Editing a minibinder against a Mesorhizobium CopG domain protein

A lone tryptophan marks the helical binding site of this target, a ribbon-helix-helix CopG domain-containing protein from Mesorhizobium. Every structure and change in binding described here is computed, and none is measured in a laboratory.

Target sequence: MTRLSVSEELESAADPIADMSRADLRVVLRRAALMLRNVSGVPLEPATADTLDSIAAEMGIGRSDLIQIVLREWLEPTPICRSGR

Starting binder, 93 residues: SLNLSPEQREALGQEAFNQGAKIAADIADDLIKALDESPDGPAETVIKFFRGMSRSDLRMMIGFFEYIIKENGPPPDDGITFLLNLMKEILAQ

Predicted complex (target, then binder):
């Protein structure tokens, strides 16, 4: 099996995208962006804006990696005891 | 150095979640710009865009796409689910 066969596998997974126009993709992505901005929920008292970067630097990871760690906590133990849906 | 109370940890978690959601939305907007600007076909543009992302950003996008599907039920079209599956395939490489 060659590493170049990734393209062939992605082509199979991309069958629905091959049918989607540029305009269709724009609509889907705009809807996703709107939904994501709407999950910015009730404002909390913020930690200082730079606290995430400081914690990430101390852990030797990027800010996106730290956010992913936090997301696992929020996504996996949702929703029964928290103010989400 | 991280002597946070439970309340401070919760506030930090909420802030990280809100920042992550905003970043993921911004990435989606950036892909729209790439679709608008690229001479390539739409499928090739999307694949190249996801392949160009850091793995951390890709994991974050995957997590947030899973979140919005979970919170809103299956979308009316399959486009969000398709993009999620494509990101997962690229991450697995």
């Amino acid at each position: 099996m060659t590493r170049l066969s990734v393209s062939e596998e992605l082509e199979s997974a991309a069958d629905p995208i091959a049918d989607m126009s540029r305009a269709d993709l724009r609509v889907v992505l705009r809807r996703a962006a709107l939904m994501l901005r709407n999950v910015s929920g009730v404002p909390l008292e913020p930690a200082t804006a730079d606290t995430l970067d400081s914690i990430a630097a101390e852990m030797g990871i990027g800010r996106s990696d730290l956010i992913q760690i936090v997301l696992r906590e929020w996504l996996e133990p949702t929703p029964i005891c928290r103010s989400g849906r | 150095s991280l002597n946070l109370s439970p309340e401070q940890r919760e506030a930090l978690g909420q802030e990280a979640f809100n920042q992550g959601a905003k970043i993921a939305a911004d990435i989606a907007d950036d892909l729209i710009k790439a679709l608008d600007e690229s001479p390539d076909g739409p499928a090739e543009t999307v694949i190249k865009f996801f392949r160009g992302m850091s793995r951390s950003d890709l994991r974050m996008m995957i997590g947030f796409f899973e979140y919005i599907i979970k919170e809103n039920g299956p979308p009316p079209d399959d486009g969000i689910t398709f993009l999620l599956n494509l990101m997962k395939e690229i991450l697995a490489q």

In the starting model, the binder's first helix covers nonpolar side chains, including target W74, and forms salt bridges with target R26 and R37. Its third helix meets target A32, M35 and L36, and its second and fourth lie near target I17. Each mutant is compared with the reference, the best design so far. Residues belong to the binder unless marked as the target's.

Is it true that A25->L with E71->W would leave predicted binding unaffected?

Prediction: No, binding would drop. A25, in the first helix, rests against target A33 and R37, while E71, in the third, has no lasting contact. Leucine may be too large there, but the mutant cannot be placed reliably, so the cause is uncertain.

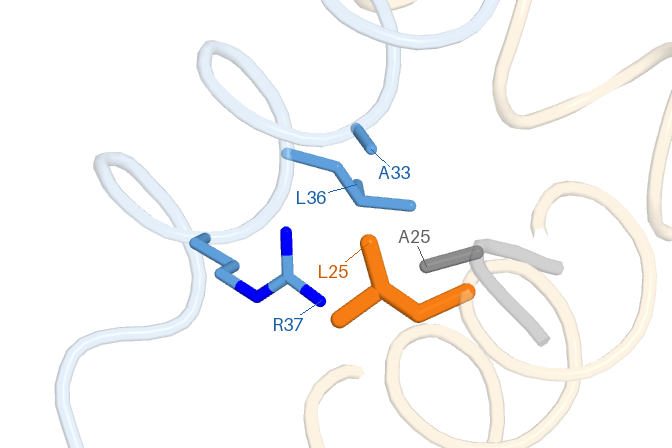
A25->L beside target A33, L36 and R37, with the old side chain gray, the new one orange and target residues blue. Throughout, dashed lines are the polar contacts of just the one model drawn; the text follows the consensus of the predictions, so the two can differ.

A quick check on L2->K: gain, loss, or wash?

Prediction: Wash. L2, in the opening loop, touches target I55, whereas lysine finds no steady partner. That nonpolar contact appears dispensable.

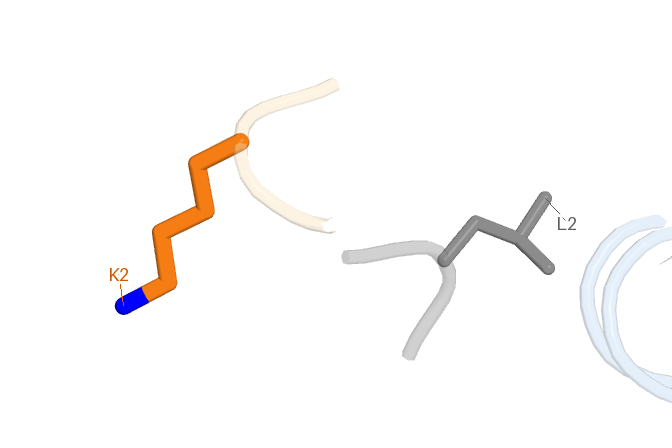
L2->K, with the old binder overlaid on the new pose and no target residue near enough to draw.

Imagine the reference altered only by A11->G. How would its predicted affinity compare?

Prediction: Roughly unchanged. This first-helix position trades a glancing contact with target L44 for one with target T48, so the methyl group probably contributes little.

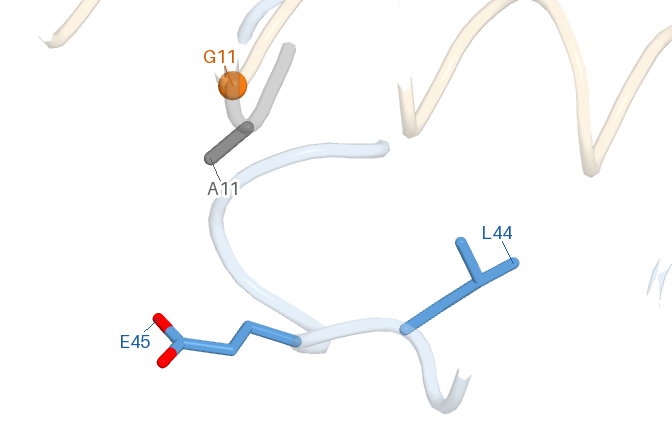
A11->G beside target L44 and E45.

Would F64->H leave predicted binding as it is?

Prediction: No, binding would rise. In the third helix, phenylalanine contacts target L36 and L71, and histidine keeps only the former. The first helix loses some contacts but gains others: L12 with target W74, A21 with target V39 and A24 with target L36. The smaller, more polar ring may let that helix settle differently. This mutant becomes the reference.

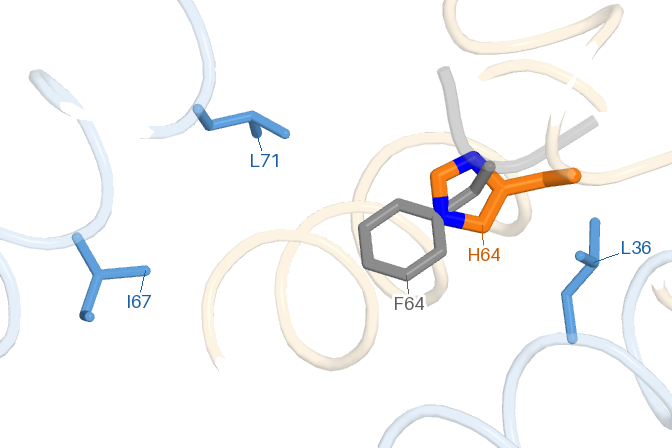
F64->H among target L36, I67 and L71.

Is R9->A with L12->I a gain, a loss, or a wash?

Prediction: Wash. Alanine gives up faint contacts with target W74 and I80. Isoleucine keeps target L52 but loses target L66, V70 and W74. This early stretch of the first helix seems to tolerate sparser packing.

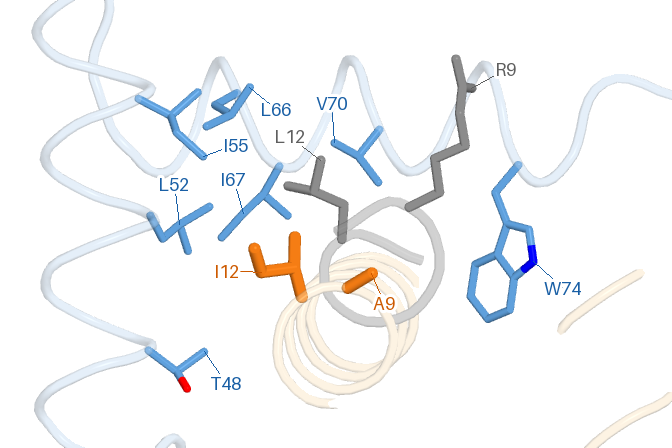
R9->A and L12->I with target L52, L66, V70 and W74 among the residues shown.

Suppose the reference carries N18->Y and A28->W. How would its modelled affinity compare?

Prediction: Lower. Both original first-helix residues only brush the target. Tyrosine lies against target V39 and V42, while tryptophan covers target L29, A32, A33 and L36 and hydrogen bonds to the backbone of target L29. However, A21 loses target L36 and A25 loses target A33, suggesting that the added bulk disturbs a close fit.

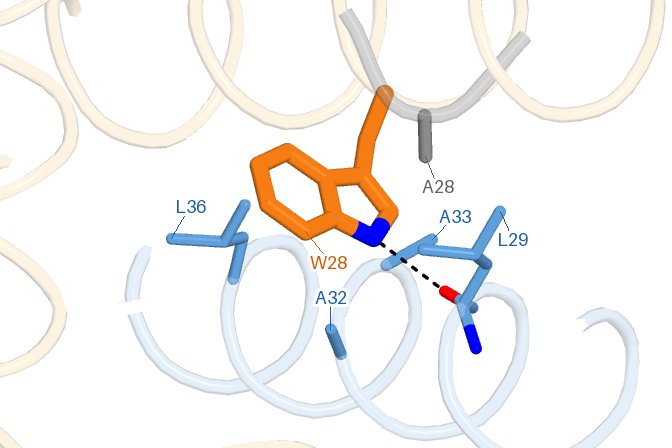
A28->W beside target L29, A32, A33 and L36.

Is it true that Q19->K with F82->D would leave predicted binding unaffected?

Prediction: No, binding would rise. Lysine, in the first helix, retains glutamine's contact with target I67. Aspartate, in the fourth, stays against target P16 but releases target I17, and A43 gains target A18. An aromatic ring seems unnecessary here, though neither edit can be credited separately. Both join F64->H in the reference.

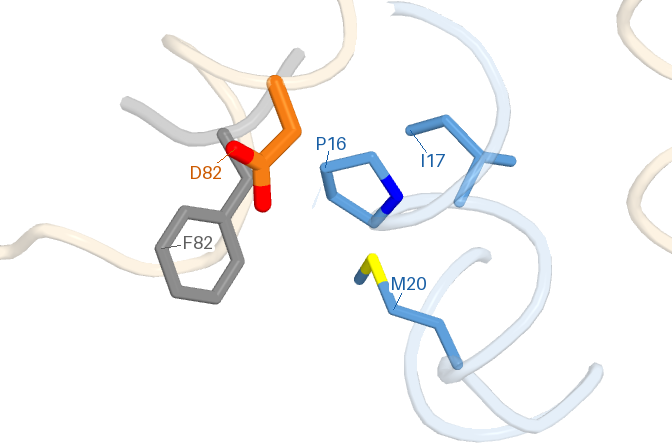
F82->D beside target P16, I17 and M20.

A quick check on L86->W with Q93->I: gain, loss, or wash?

Prediction: A large loss. L86, in the fourth helix, fits against target A13 and A14, while tryptophan meets target D15 instead. At the chain's end, isoleucine loses glutamine's contact with target V6. The broad ring may fit the alanine patch poorly, but either edit could contribute.

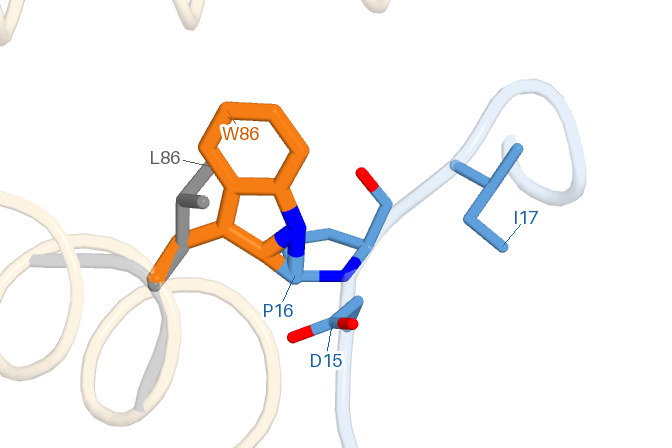
L86->W near target D15, P16 and I17, with the old binder overlaid on the new pose.

Imagine adding A21->N and P42->K. How would predicted affinity compare?

Prediction: Lower. In the first helix, asparagine keeps target V39 and exchanges target S40 for target L36. In the second, lysine keeps target R22, adds target M20 and S21, and hydrogen bonds to the backbone of target A18. Meanwhile F17, A43 and H64 each lose a nonpolar partner, which may outweigh those additions.

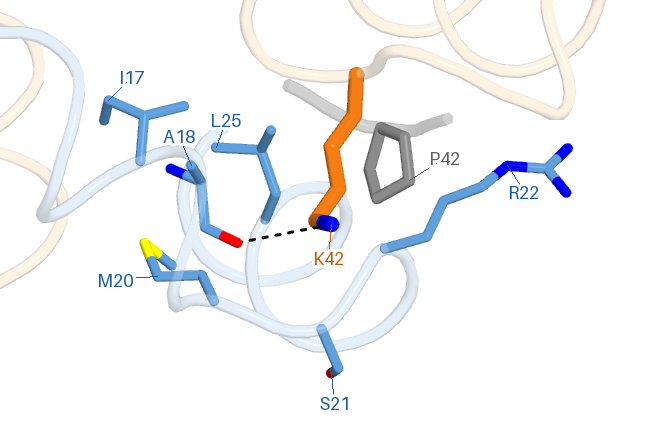
P42->K near target A18, M20, S21 and R22.

Would G20->Q leave predicted binding unaffected?

Prediction: Yes, essentially. This first-helix glycine scarcely reaches target L71, and glutamine rests against it. Contacts elsewhere are lost, including F17 with target V39, perhaps cancelling any benefit. The reference stays.

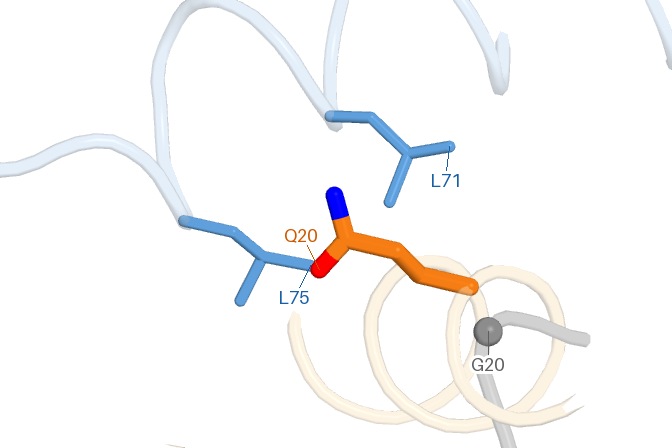
G20->Q beside target L71 and L75.

Is L12->M a gain, a loss, or a wash?

Prediction: Wash. Leucine contacts target L52, L66 and V70, whereas methionine holds none of them steadily. The contacts do not explain why this costs so little, though it echoes the isoleucine mutant.

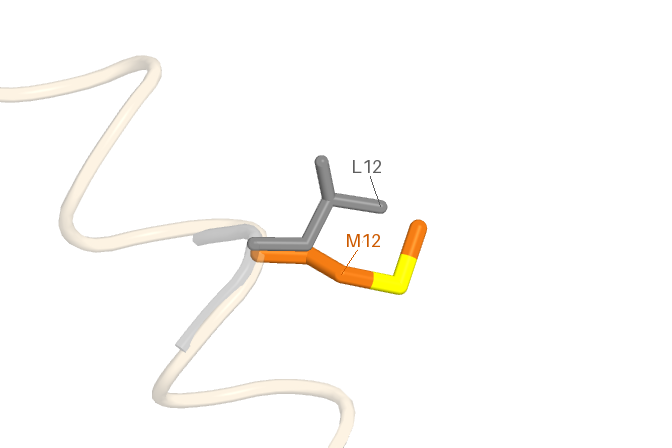
L12->M, with the old binder overlaid on the new pose and no target residue within drawing range.

Consider the reference with G20->Q and P74->L. How would its modelled affinity compare?

Prediction: Higher. Glutamine again meets target L71. In the loop after the third helix, proline has no stable partner, but leucine reaches target M35, as does I80. Since G20->Q alone is a wash on the same reference, the gain points to P74->L, by itself or in concert with glutamine, plausibly through nonpolar cover for the methionine. Both edits enter the reference.

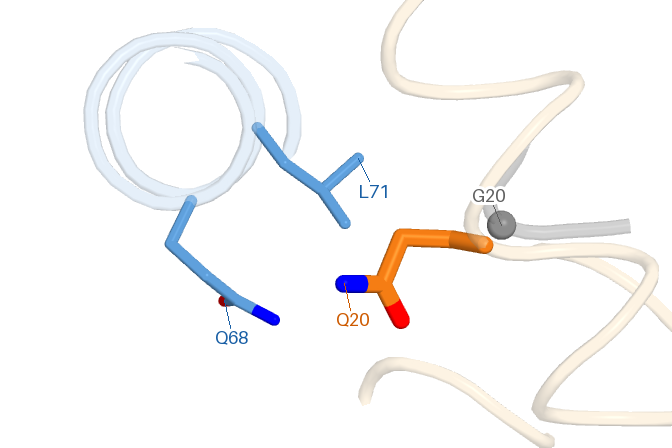
G20->Q beside target Q68 and L71.

Is it true that K22->E with D26->P would leave predicted binding unaffected?

Prediction: No, binding would drop. Glutamate gains a contact with target S40 that lysine lacks, but proline removes the salt bridge to target R37. Proline also lacks the backbone hydrogen a helix needs, so distortion of the first helix may add to the cost.

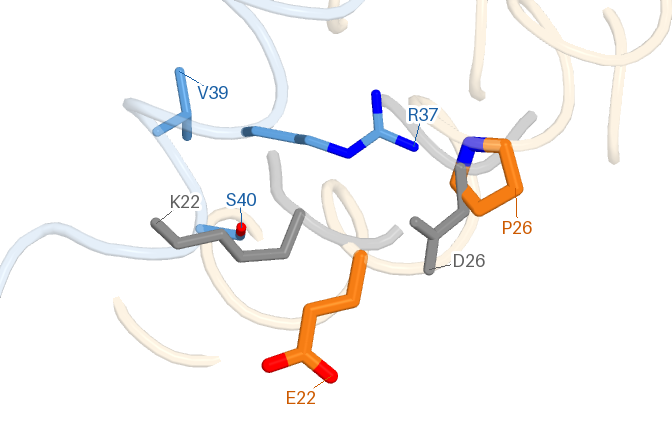
K22->E and D26->P near target R37, V39 and S40.

A quick check on I68->L with L86->I: gain, loss, or wash?

Prediction: A large loss. Position 68, in the third helix, still touches target A32, M35 and L36. Position 86 keeps target A13 and A14 and adds target I17. These contacts do not explain the drop. Altered branching may shift the helices, since F17 loses target V39 and W74.

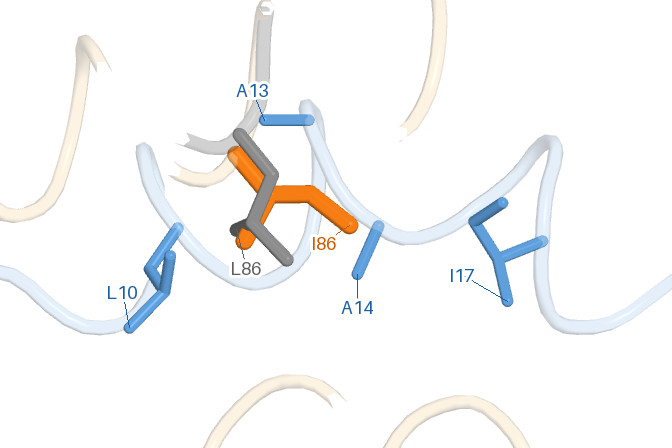
L86->I among target L10, A13, A14 and I17.

Imagine the reference altered only by L4->F. How would predicted affinity compare?

Prediction: Comparable. Leucine in the opening loop leans on target I55, while phenylalanine makes no lasting contact and the pose shifts. As with L2, this loop appears to contribute little.

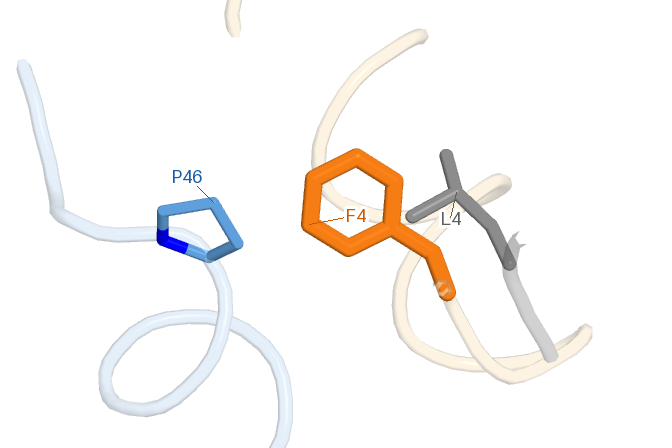
L4->F near target P46, with the old binder overlaid on the new pose.

Would R9->H with R55->Y leave predicted binding as it is?

Prediction: Yes, essentially. Histidine loses the salt bridge that R9 now makes with target E73, and the binder repositions. Position 55, in the third helix, has no steady partner either way. That bridge seems expendable.

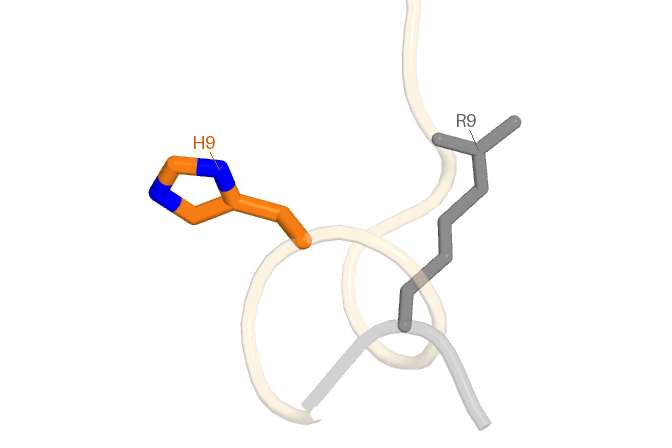
R9->H, with the old binder overlaid on the new pose and no target residue close enough to show.

Is I47->N with D82->I a gain, a loss, or a wash?

Prediction: Loss. Position 47, in the second helix, goes from grazing target A14 to grazing target I17. Position 82 keeps target P16 but loses target M20, and nearby L83 and L86 each lose a contact. Position 82 may prefer a polar residue, consistent with the F82->D mutant, or asparagine may unsettle the binder's own packing.

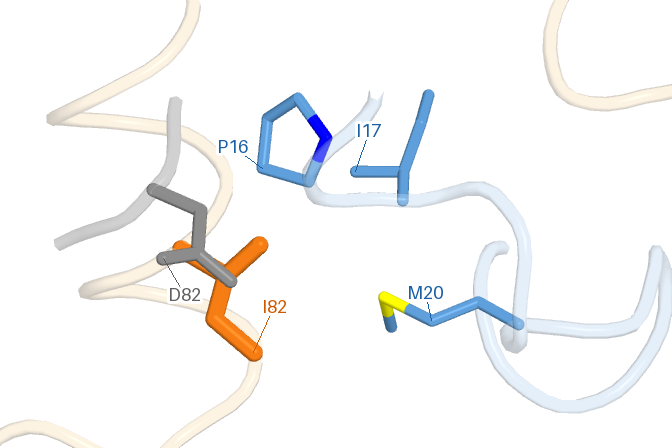
D82->I beside target P16, I17 and M20.

Suppose the only edit is D78->W. How would modelled affinity compare?

Prediction: Lower. This loop aspartate forms a salt bridge with target R31, whereas tryptophan only skims target R31 and M35. The lost charge pairing is the likely cause.

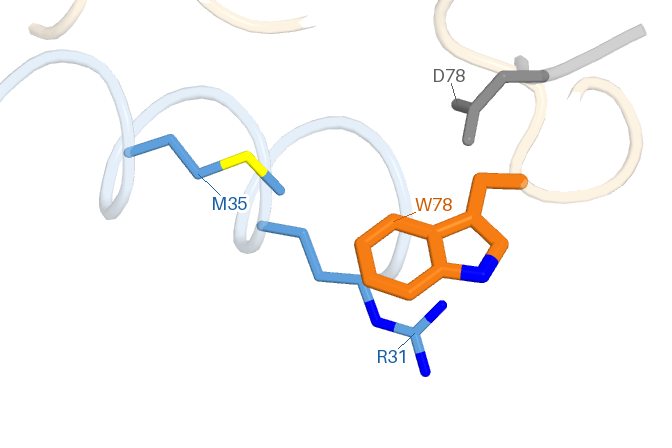
D78->W beside target R31 and M35.

Is it true that G13->Y with Y67->V would leave predicted binding unaffected?

Prediction: No, binding would drop. In the first helix, tyrosine replaces glycine's faint contacts with packing against target V70, L71 and W74. Yet F17 loses target W74 and Q20 loses target L71, so the ring may simply displace its neighbours. In the third helix, valine loses Y67's contact with target V39. Either edit could be responsible.

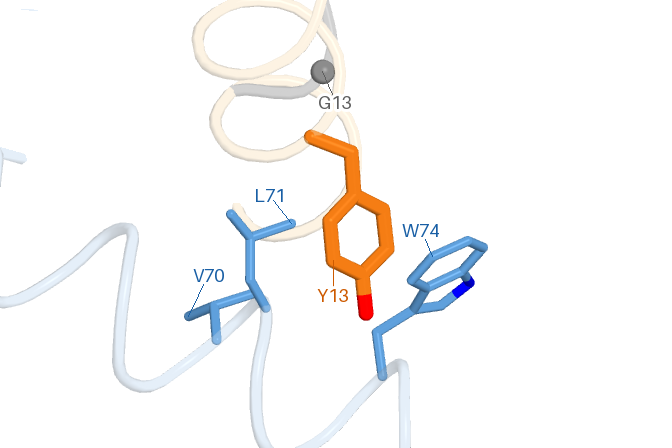
G13->Y beside target V70, L71 and W74.

The best design carries Q19->K, G20->Q, F64->H, P74->L and F82->D. It is predicted to bind far better than the start, with a confidently modelled interface.

Final sequence: SLNLSPEQREALGQEAFNKQAKIAADIADDLIKALDESPDGPAETVIKFFRGMSRSDLRMMIGHFEYIIKENGLPPDDGITDLLNLMKEILAQ

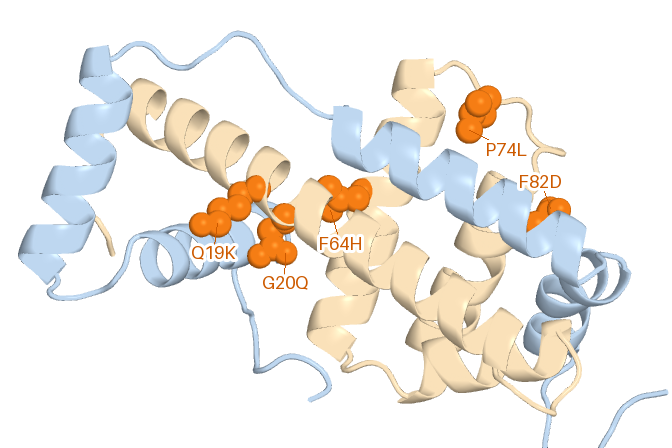
The final complex, with the target pale blue, the binder pale orange and side chains that differ from the start as orange spheres.

Against this target, the predictions favor close nonpolar packing bordered by acidic side chains. In the first helix, F17 meets target V39 and W74, I32 meets target L29, and small alanines at 21, 24 and 25 fit along target A33 to V39. I68, L74 and I80 surround target M35, L83 covers target I17, V28 and L29, and L86 sits on target A13 and A14. Among the acids, D26 and D29 pair with target R37, D36 with target R26, and D78 with target R31. Histidine is favored over phenylalanine at 64, and aspartate at 82 is favored in company with K19.

Positions 2, 4, 9, 11 and 12 tolerate the edits tried. The predictions disfavor replacing D78 with tryptophan and, on the less certain evidence of paired edits, bulky residues at 13, 25 and 28, proline at 26, and even conservative swaps at 68 and 86 together. They favor a new contact when it leaves the central packing and charge pairs in place.